# Mutating a minibinder against alpha-ribazole phosphatase

The target was alpha-ribazole phosphatase from Pseudomonadota.

Target sequence: MALHLIRHTRPQIPEGICYGALDLDVGDSFVGEAEVLRRQMVCTYSGIYVSPLRRCLKLAEYLDLSFEVDERLREMDFGDWEGIPWSDINQGEIDSWASDIAGYCVPGGERFQDVIERVGDFLSGLPEGENLLITHSGVIKACWVQYGGRSVDDVANLSIDFGGYLSIPEGI

Starting binder: QELTSEERYEIKRRLAEFAREKYGAKVVALEGPDHILFFIRPKGSKRFFPIELPIPYSSEEELYEEQKEELRKRIEAILKEEQ

A model of the two together, with the target as the first chain:
Amino acid sequence: MALHLIRHTRPQIPEGICYGALDLDVGDSFVGEAEVLRRQMVCTYSGIYVSPLRRCLKLAEYLDLSFEVDERLREMDFGDWEGIPWSDINQGEIDSWASDIAGYCVPGGERFQDVIERVGDFLSGLPEGENLLITHSGVIKACWVQYGGRSVDDVANLSIDFGGYLSIPEGI
Amino acid sequence: QELTSEERYEIKRRLAEFAREKYGAKVVALEGPDHILFFIRPKGSKRFFPIELPIPYSSEEELYEEQKEELRKRIEAILKEEQ
Repeated sequence: MALHLIRHTRPQIPEGICYGALDLDVGDSFVGEAEVLRRQMVCTYSGIYVSPLRRCLKLAEYLDLSFEVDERLREMDFGDWEGIPWSDINQGEIDSWASDIAGYCVPGGERFQDVIERVGDFLSGLPEGENLLITHSGVIKACWVQYGGRSVDDVANLSIDFGGYLSIPEGI
Repeated sequence: QELTSEERYEIKRRLAEFAREKYGAKVVALEGPDHILFFIRPKGSKRFFPIELPIPYSSEEELYEEQKEELRKRIEAILKEEQ
């Protein structure tokens, strides 16, 4: 039994800009990325759950899926950092965040620990069987922590493609 | 030629390991399809510095060697400026 995960396609925003809660639209490569995903989706899913953000909703709608929206699948809220190039974010705040990824609360936003907790709450209510989430990189990392039994330090190094499809086997 | 996500992960991991081993650095890496964005604090520094490294189309080993040299140059420049 596995948890199936899709990271949304590349959004309409320049590289290197911090975002999470910003409700970005899909980018120019959307259709091509979605068609690659369609070919990878060969499982019959017990449930399909989608982040309420446009970049996830549009993907689920394009793929003609029958799904439920769940607010707990939103990306981490980066608060005051939203829309700012990562390299331009206040140095003191970056230093604090990089020293404690899980515990640092971004001004006006949330901690990664908050994402882990709300994702854990969501996962606890999933029906048995093969479930699919269409969501964001931070949420997928939180799923690895909660469902896959990995530490926060381990998931910090994960590489998750835009339009990527992956499965997490039920945790050890 | 585009690298797989596994190849990109391995390059990112090896570059972070290089920075840790050679410079005693603390490293945080962010995802990007066309770039690796590191925040790196070399030993002796109080700050994390952003370093963006492009992902050129090449073999995994050729890319690693090219990016390792670029990362070395950028960290050495940071250390000179911090003096």

All structures and binding changes described here were computed from modelled interfaces, and none was measured.

## The binder's sheet

In round 1, R47Q and F48T, both in strand 3 of the binder, were together predicted to be detrimental to binding. F48 had packed against target D95 and A98 and made backbone hydrogen bonds to Q91 and D95, while R47 only grazed that target helix. The variant could not be placed reliably on the target. Losing the large phenyl ring was a plausible cause, though the mutations were not tested separately. The starting design remained the lead.

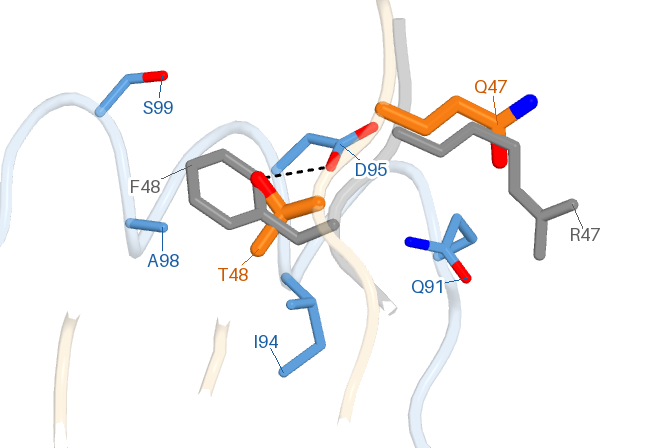
F48T and R47Q near target Q91, D95 and A98, with old side chains in gray, new ones in orange and target residues in blue. The close-ups each come from a single predicted structure, whose polar contacts are dashed; some don't hold up in repeat predictions, and the text doesn't count them.

In round 2, the V28K, F39A and R47E variant was expected to bind less tightly than the current lead. Binder V28 had rested on target W97, A98 and I101, and F39 on W86, I94 and W97. No dependable bound structure emerged. Lysine probably suited this greasy patch poorly, and alanine would leave much of it uncovered. Glutamate at 47 also put a negative charge near target D95, so any of the mutations could have contributed.

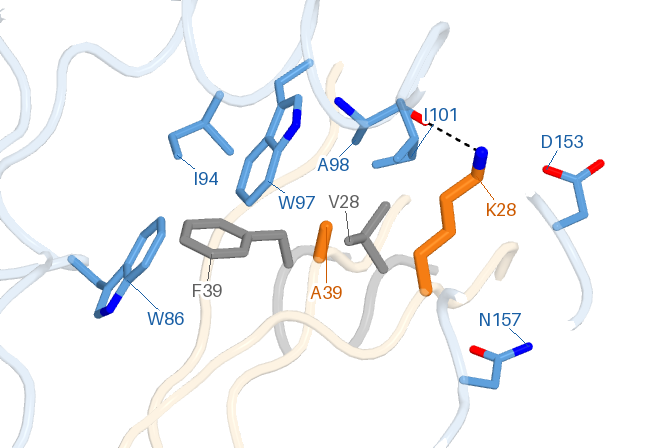
V28K and F39A beside target W86, I94, W97, A98 and I101.

Round 3 checked E31Q with K46Q in silico, and the pair looked like a wash. Binder E31, in strand 1, had formed a salt bridge with target K141 and hydrogen bonds to the backbone of S159 and I160. Glutamine gave up the salt bridge but still hydrogen-bonded to S159, suggesting that the charge was dispensable. Loop residue K46 had no lasting contact, and Q46 merely brushed target D95. Neither mutation was kept.

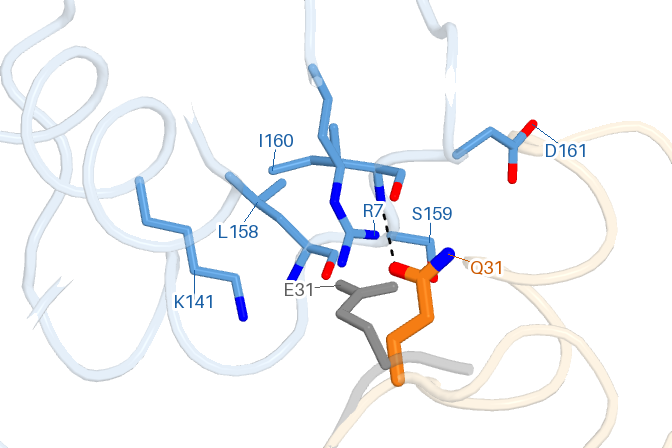
E31Q among target R7, K141, S159 and I160.

In round 4, the predicted effect of R8H, F48N and P50H on binding was negative. Histidine removed the arginine in binder helix 1 that had formed a salt bridge with target D161, and asparagine removed the ring lying against D95 and A98. P50 had made no consistent contact. The modelled complex was too uncertain to show which change mattered, and the lead stood.

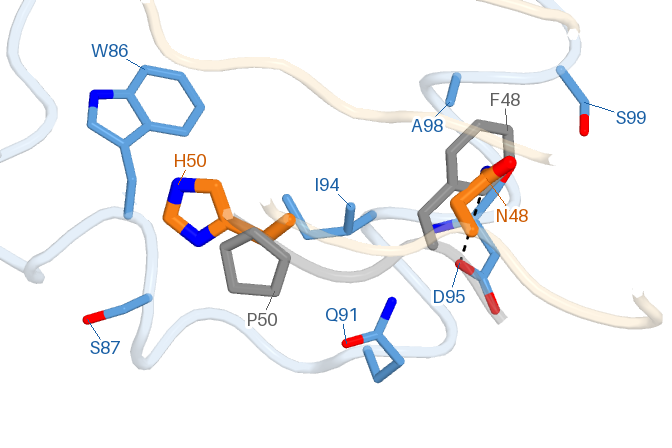
F48N and P50H near target W86, S87, Q91, D95 and A98.

In round 5, E31L alone weakened predicted binding and was dropped. The variant had no reliable pose. Leucine can reproduce neither the salt bridge to target K141 nor the side-chain hydrogen bonds around S159. Since glutamine had been tolerated, the likely requirement was a polar tip able to hydrogen-bond, charged or not.

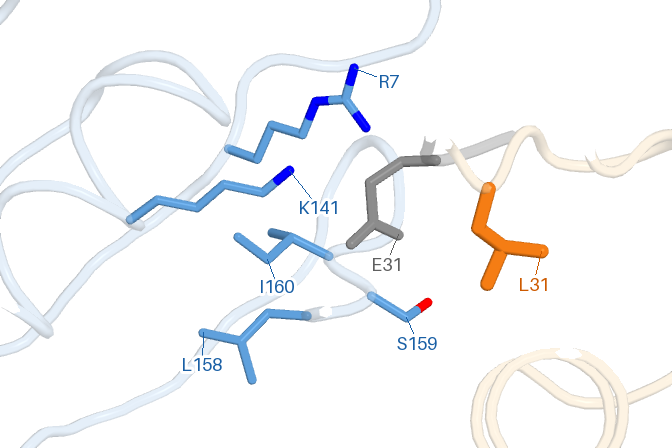
E31L beside target K141, S159 and I160.

## Helix 1 and the surrounding contacts

In round 6, S5A, at the start of binder helix 1, was predicted to be beneficial for binding. Serine had packed on target D161, whereas alanine only lightly touched S159 and D161. These contacts did not explain the gain, although alanine's preference for helices may have helped. The variant became the current lead.

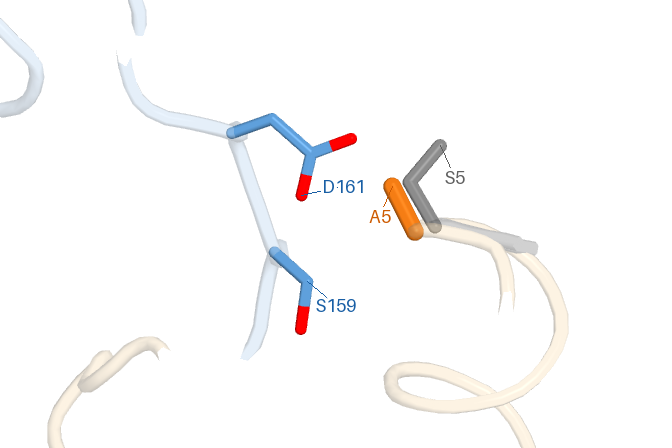
S5A next to target S159 and D161.

In round 7, the T4R, Y9T and P50Y variant was expected to bind much more tightly than the current lead. Binder Y9 had packed on target N157 and L158. The smaller threonine kept L158 and hydrogen-bonded to the S159 backbone. In strand 3, tyrosine extended position 50's packing from target S87 to W86, while the new R4 only skimmed D161.

Elsewhere, binder R8 gained packing on target S159, and binder P33 and D34 gained backbone hydrogen bonds to R10 and E15, respectively. Packing of binder V28 on W97 and L37 on W86 was lost. The binder may have settled differently as a whole, and no single mutation could take the credit. All three were carried forward.

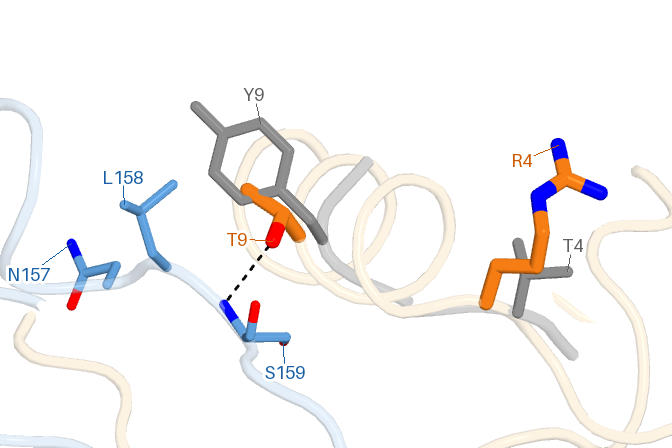
Y9T and T4R with target N157, L158 and S159.

Round 8 checked K12H, E31D and E52I in silico, and the set looked like a major downgrade. Binder K12 had hydrogen-bonded to target S159 and the N157 backbone, which histidine scarcely reached. D31 traded its predecessor's hydrogen bond to S159 for one to the I160 backbone and salt bridges with target R7 and K141. Position 52 lost only faint contacts. Binder A5 and R8 also stopped packing on S159, so the new salt bridges apparently could not offset a looser helix 1. The set was discarded.

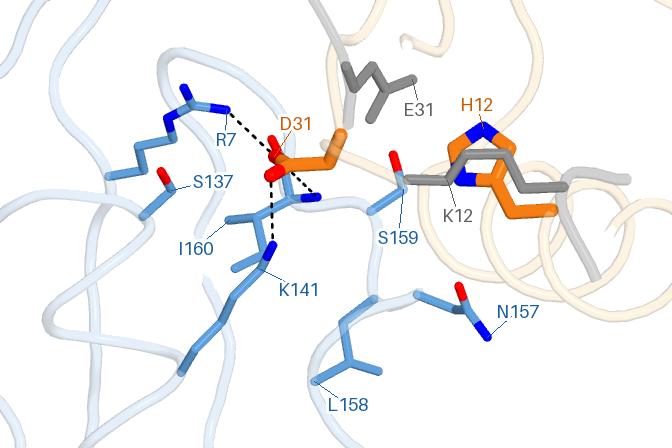
E31D and K12H near target R7, K141, N157, S159 and I160.

In round 9, the predicted effect of A5R with F48P was strongly negative, and the lead was unchanged. No trustworthy complex was obtained. Arginine may have crowded the spot where binder A5 now packed on target S159. Proline removed F48's ring and, lacking an amide hydrogen, could have disrupted its backbone bonding to the target's Q91–D95 stretch.

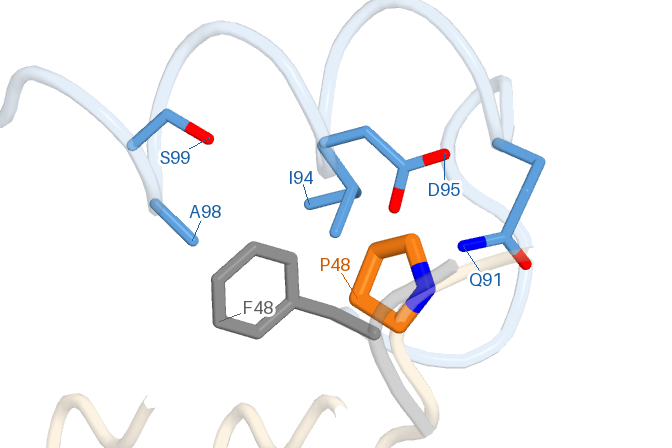
F48P near target Q91, D95 and A98, with the variant laid onto the earlier design's pose.

## Across the strands

In round 10, K26R, L30I and E31R together greatly weakened predicted binding and were not kept. Binder L30 had touched both target W86 and W97, but isoleucine reached only W86. R31 lost the hydrogen bond to S159 and lay close to target R7, where like charges would be expected to repel. Position 26 stayed peripheral. Binder A5, R8 and T9 also lost packing on the target's L158–S159 segment, suggesting that the disturbance spread to helix 1.

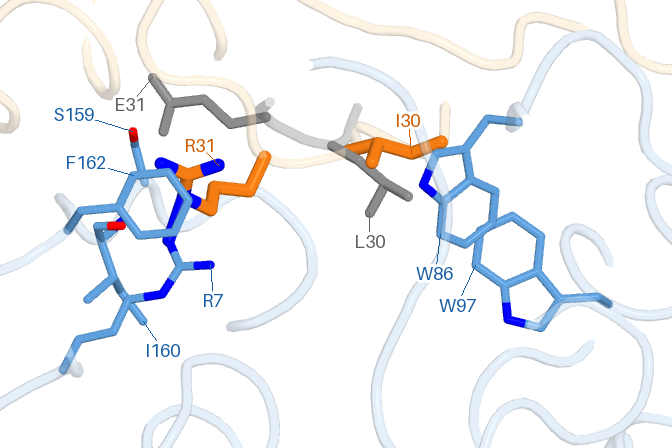
E31R and L30I with target R7, W86, W97, S159 and F162.

In round 11, L37R in strand 2 was predicted to be detrimental to binding. Leucine had only grazed target E15 and W86, and arginine formed a salt bridge with E15. However, binder P33 and H35 lost their backbone hydrogen bonds to target R10 and E15, and binder E31 exchanged its S159 hydrogen bond for packing and a salt bridge to R7. The new charge pairs seemed not to repay those losses, so L37 stayed.

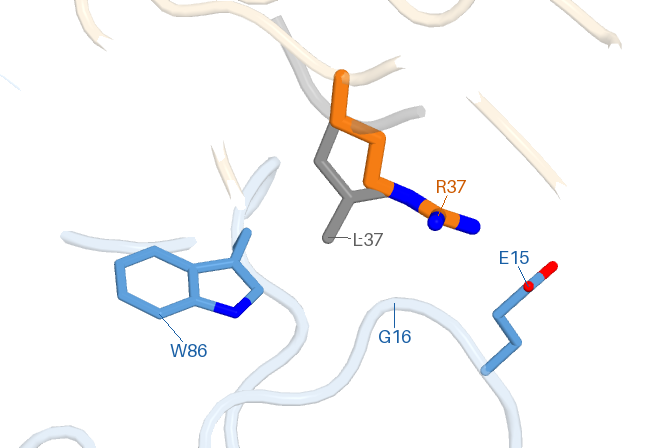
L37R beside target E15, G16 and W86.

In round 12, the R47I variant was expected to bind far less tightly than the current lead. In that lead, binder R47 both packed on and hydrogen-bonded to target Q91. Isoleucine packed on Q91 and D95 but could offer no side-chain hydrogen bond. A long, positive side chain probably suited this polar, acidic surface better, though the contacts hardly accounted for so large a drop. Arginine was retained.

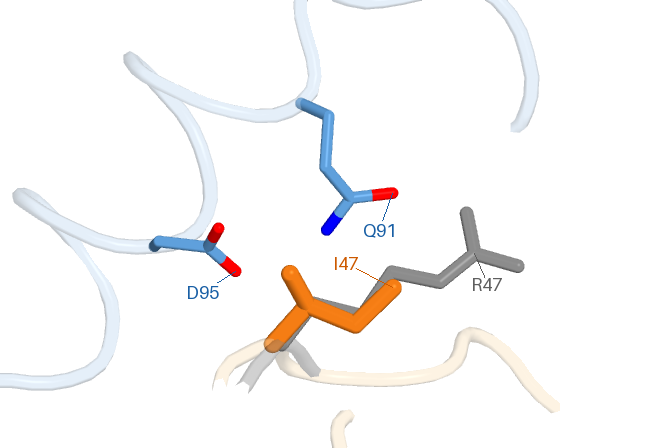
R47I against target Q91 and D95.

Round 13 checked K26S with Y50Q in silico, and the pair looked like a steep downgrade. The variant found no convincing pose and was set aside. Binder K26 had made only glancing contact with target S99, whereas Y50 had packed on W86 and S87. That made the lost aromatic ring the likelier cause, without proving it.

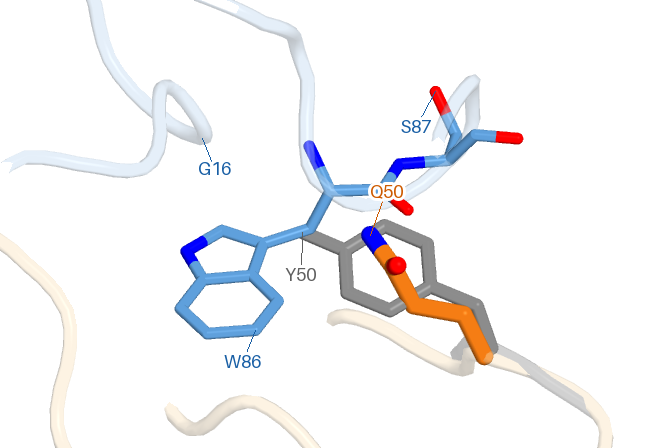
Y50Q near target G16, W86 and S87, with the variant laid onto the earlier design's pose.

## The loop between strands 1 and 2, and the outer contacts

In round 14, the predicted effect of P33L with E52P was positive. Binder P33 had packed on target E15 and F162 and made a backbone hydrogen bond to R10. Leucine kept that packing, extended it to R10, P11 and I13, and made its backbone hydrogen bond to E15 instead. Binder H35 also gained a hydrogen bond to E15.

Leucine probably filled this site more fully. P52 made no lasting contact, but removing a glutamate from near target E15 might have helped too. Both mutations entered the current lead.

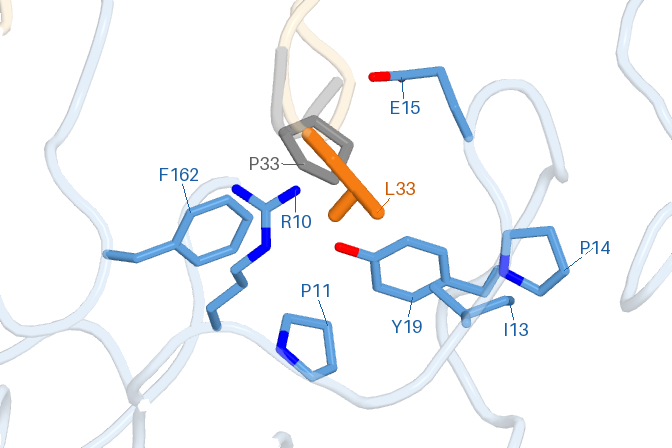
P33L among target R10, P11, I13, E15 and F162.

In round 15, A5L, K12Q and F48L sharply weakened predicted binding and were rejected. Binder A5 had packed on target S159 and I160 and made a backbone hydrogen bond to D161, but leucine kept only the I160 contact. Q12 held the N157 backbone but lost S159. L48 picked up target I94 while losing S99 and the backbone hydrogen bond to D95. A new salt bridge between binder R41 and D95 apparently did not compensate for the losses on both sides of the interface.

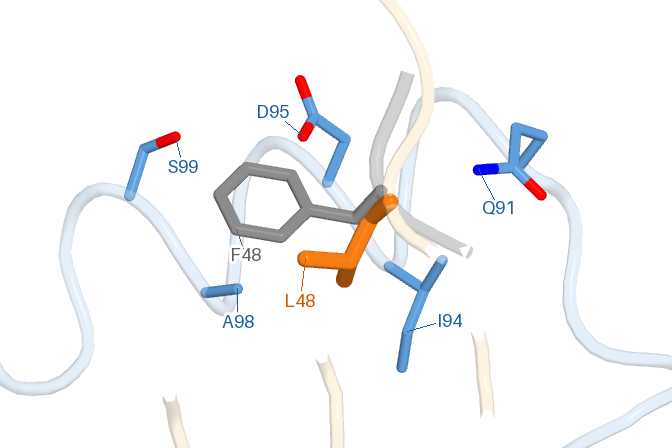
F48L against target Q91, I94, D95, A98 and S99.

## What the target wants from a binder

The best design came from round 14 and carried T4R, S5A, Y9T, P33L, P50Y and E52P. Its interface was modelled with confidence, and it was predicted to bind far better than the starting design.

Best binder: QELRAEERTEIKRRLAEFAREKYGAKVVALEGLDHILFFIRPKGSKRFFYIPLPIPYSSEEELYEEQKEELRKRIEAILKEEQ

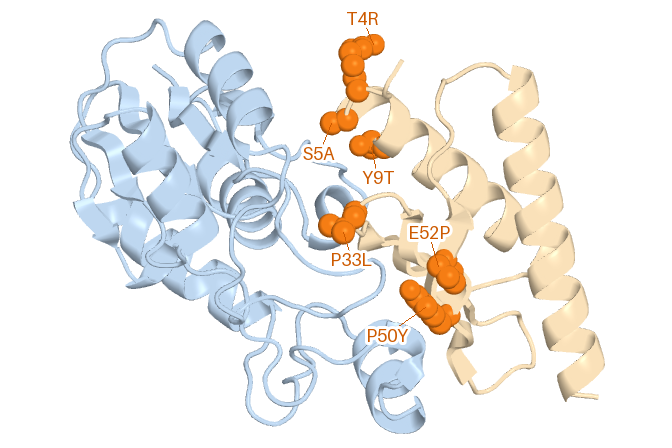
The whole final complex, with the target in pale blue, the binder in pale orange and side chains that differ from the start as orange spheres.

Along the target's N157–D161 loop, the predictions favored a small alanine at binder position 5, arginine at 8 to pair with D161, threonine at 9, and lysine at 12 to reach N157 and S159. Position 31 suited glutamate, or apparently glutamine, for hydrogen bonding to S159.

Across the target's W86–I101 region, they favored hydrophobic cover from binder V28, L30 and F39, aromatic rings at 48 and 50, and arginine at 47 beside Q91. Against the target's R10–E15 loop, they favored leucine at 33, with binder D34 and H35 supplying hydrogen bonds. Many of these preferences rested on contacts and combined mutations, so they were less certain than those tested singly.

The clearest things to avoid were leucine at 31, arginine at 37 and isoleucine at 47. Variants with bulk at 5, a shorter residue at 12, aspartate or arginine at 31, or a lost ring at 39, 48 or 50 also fared badly, always alongside other mutations. New salt bridges did not rescue predicted binding when existing packing and hydrogen bonds were lost.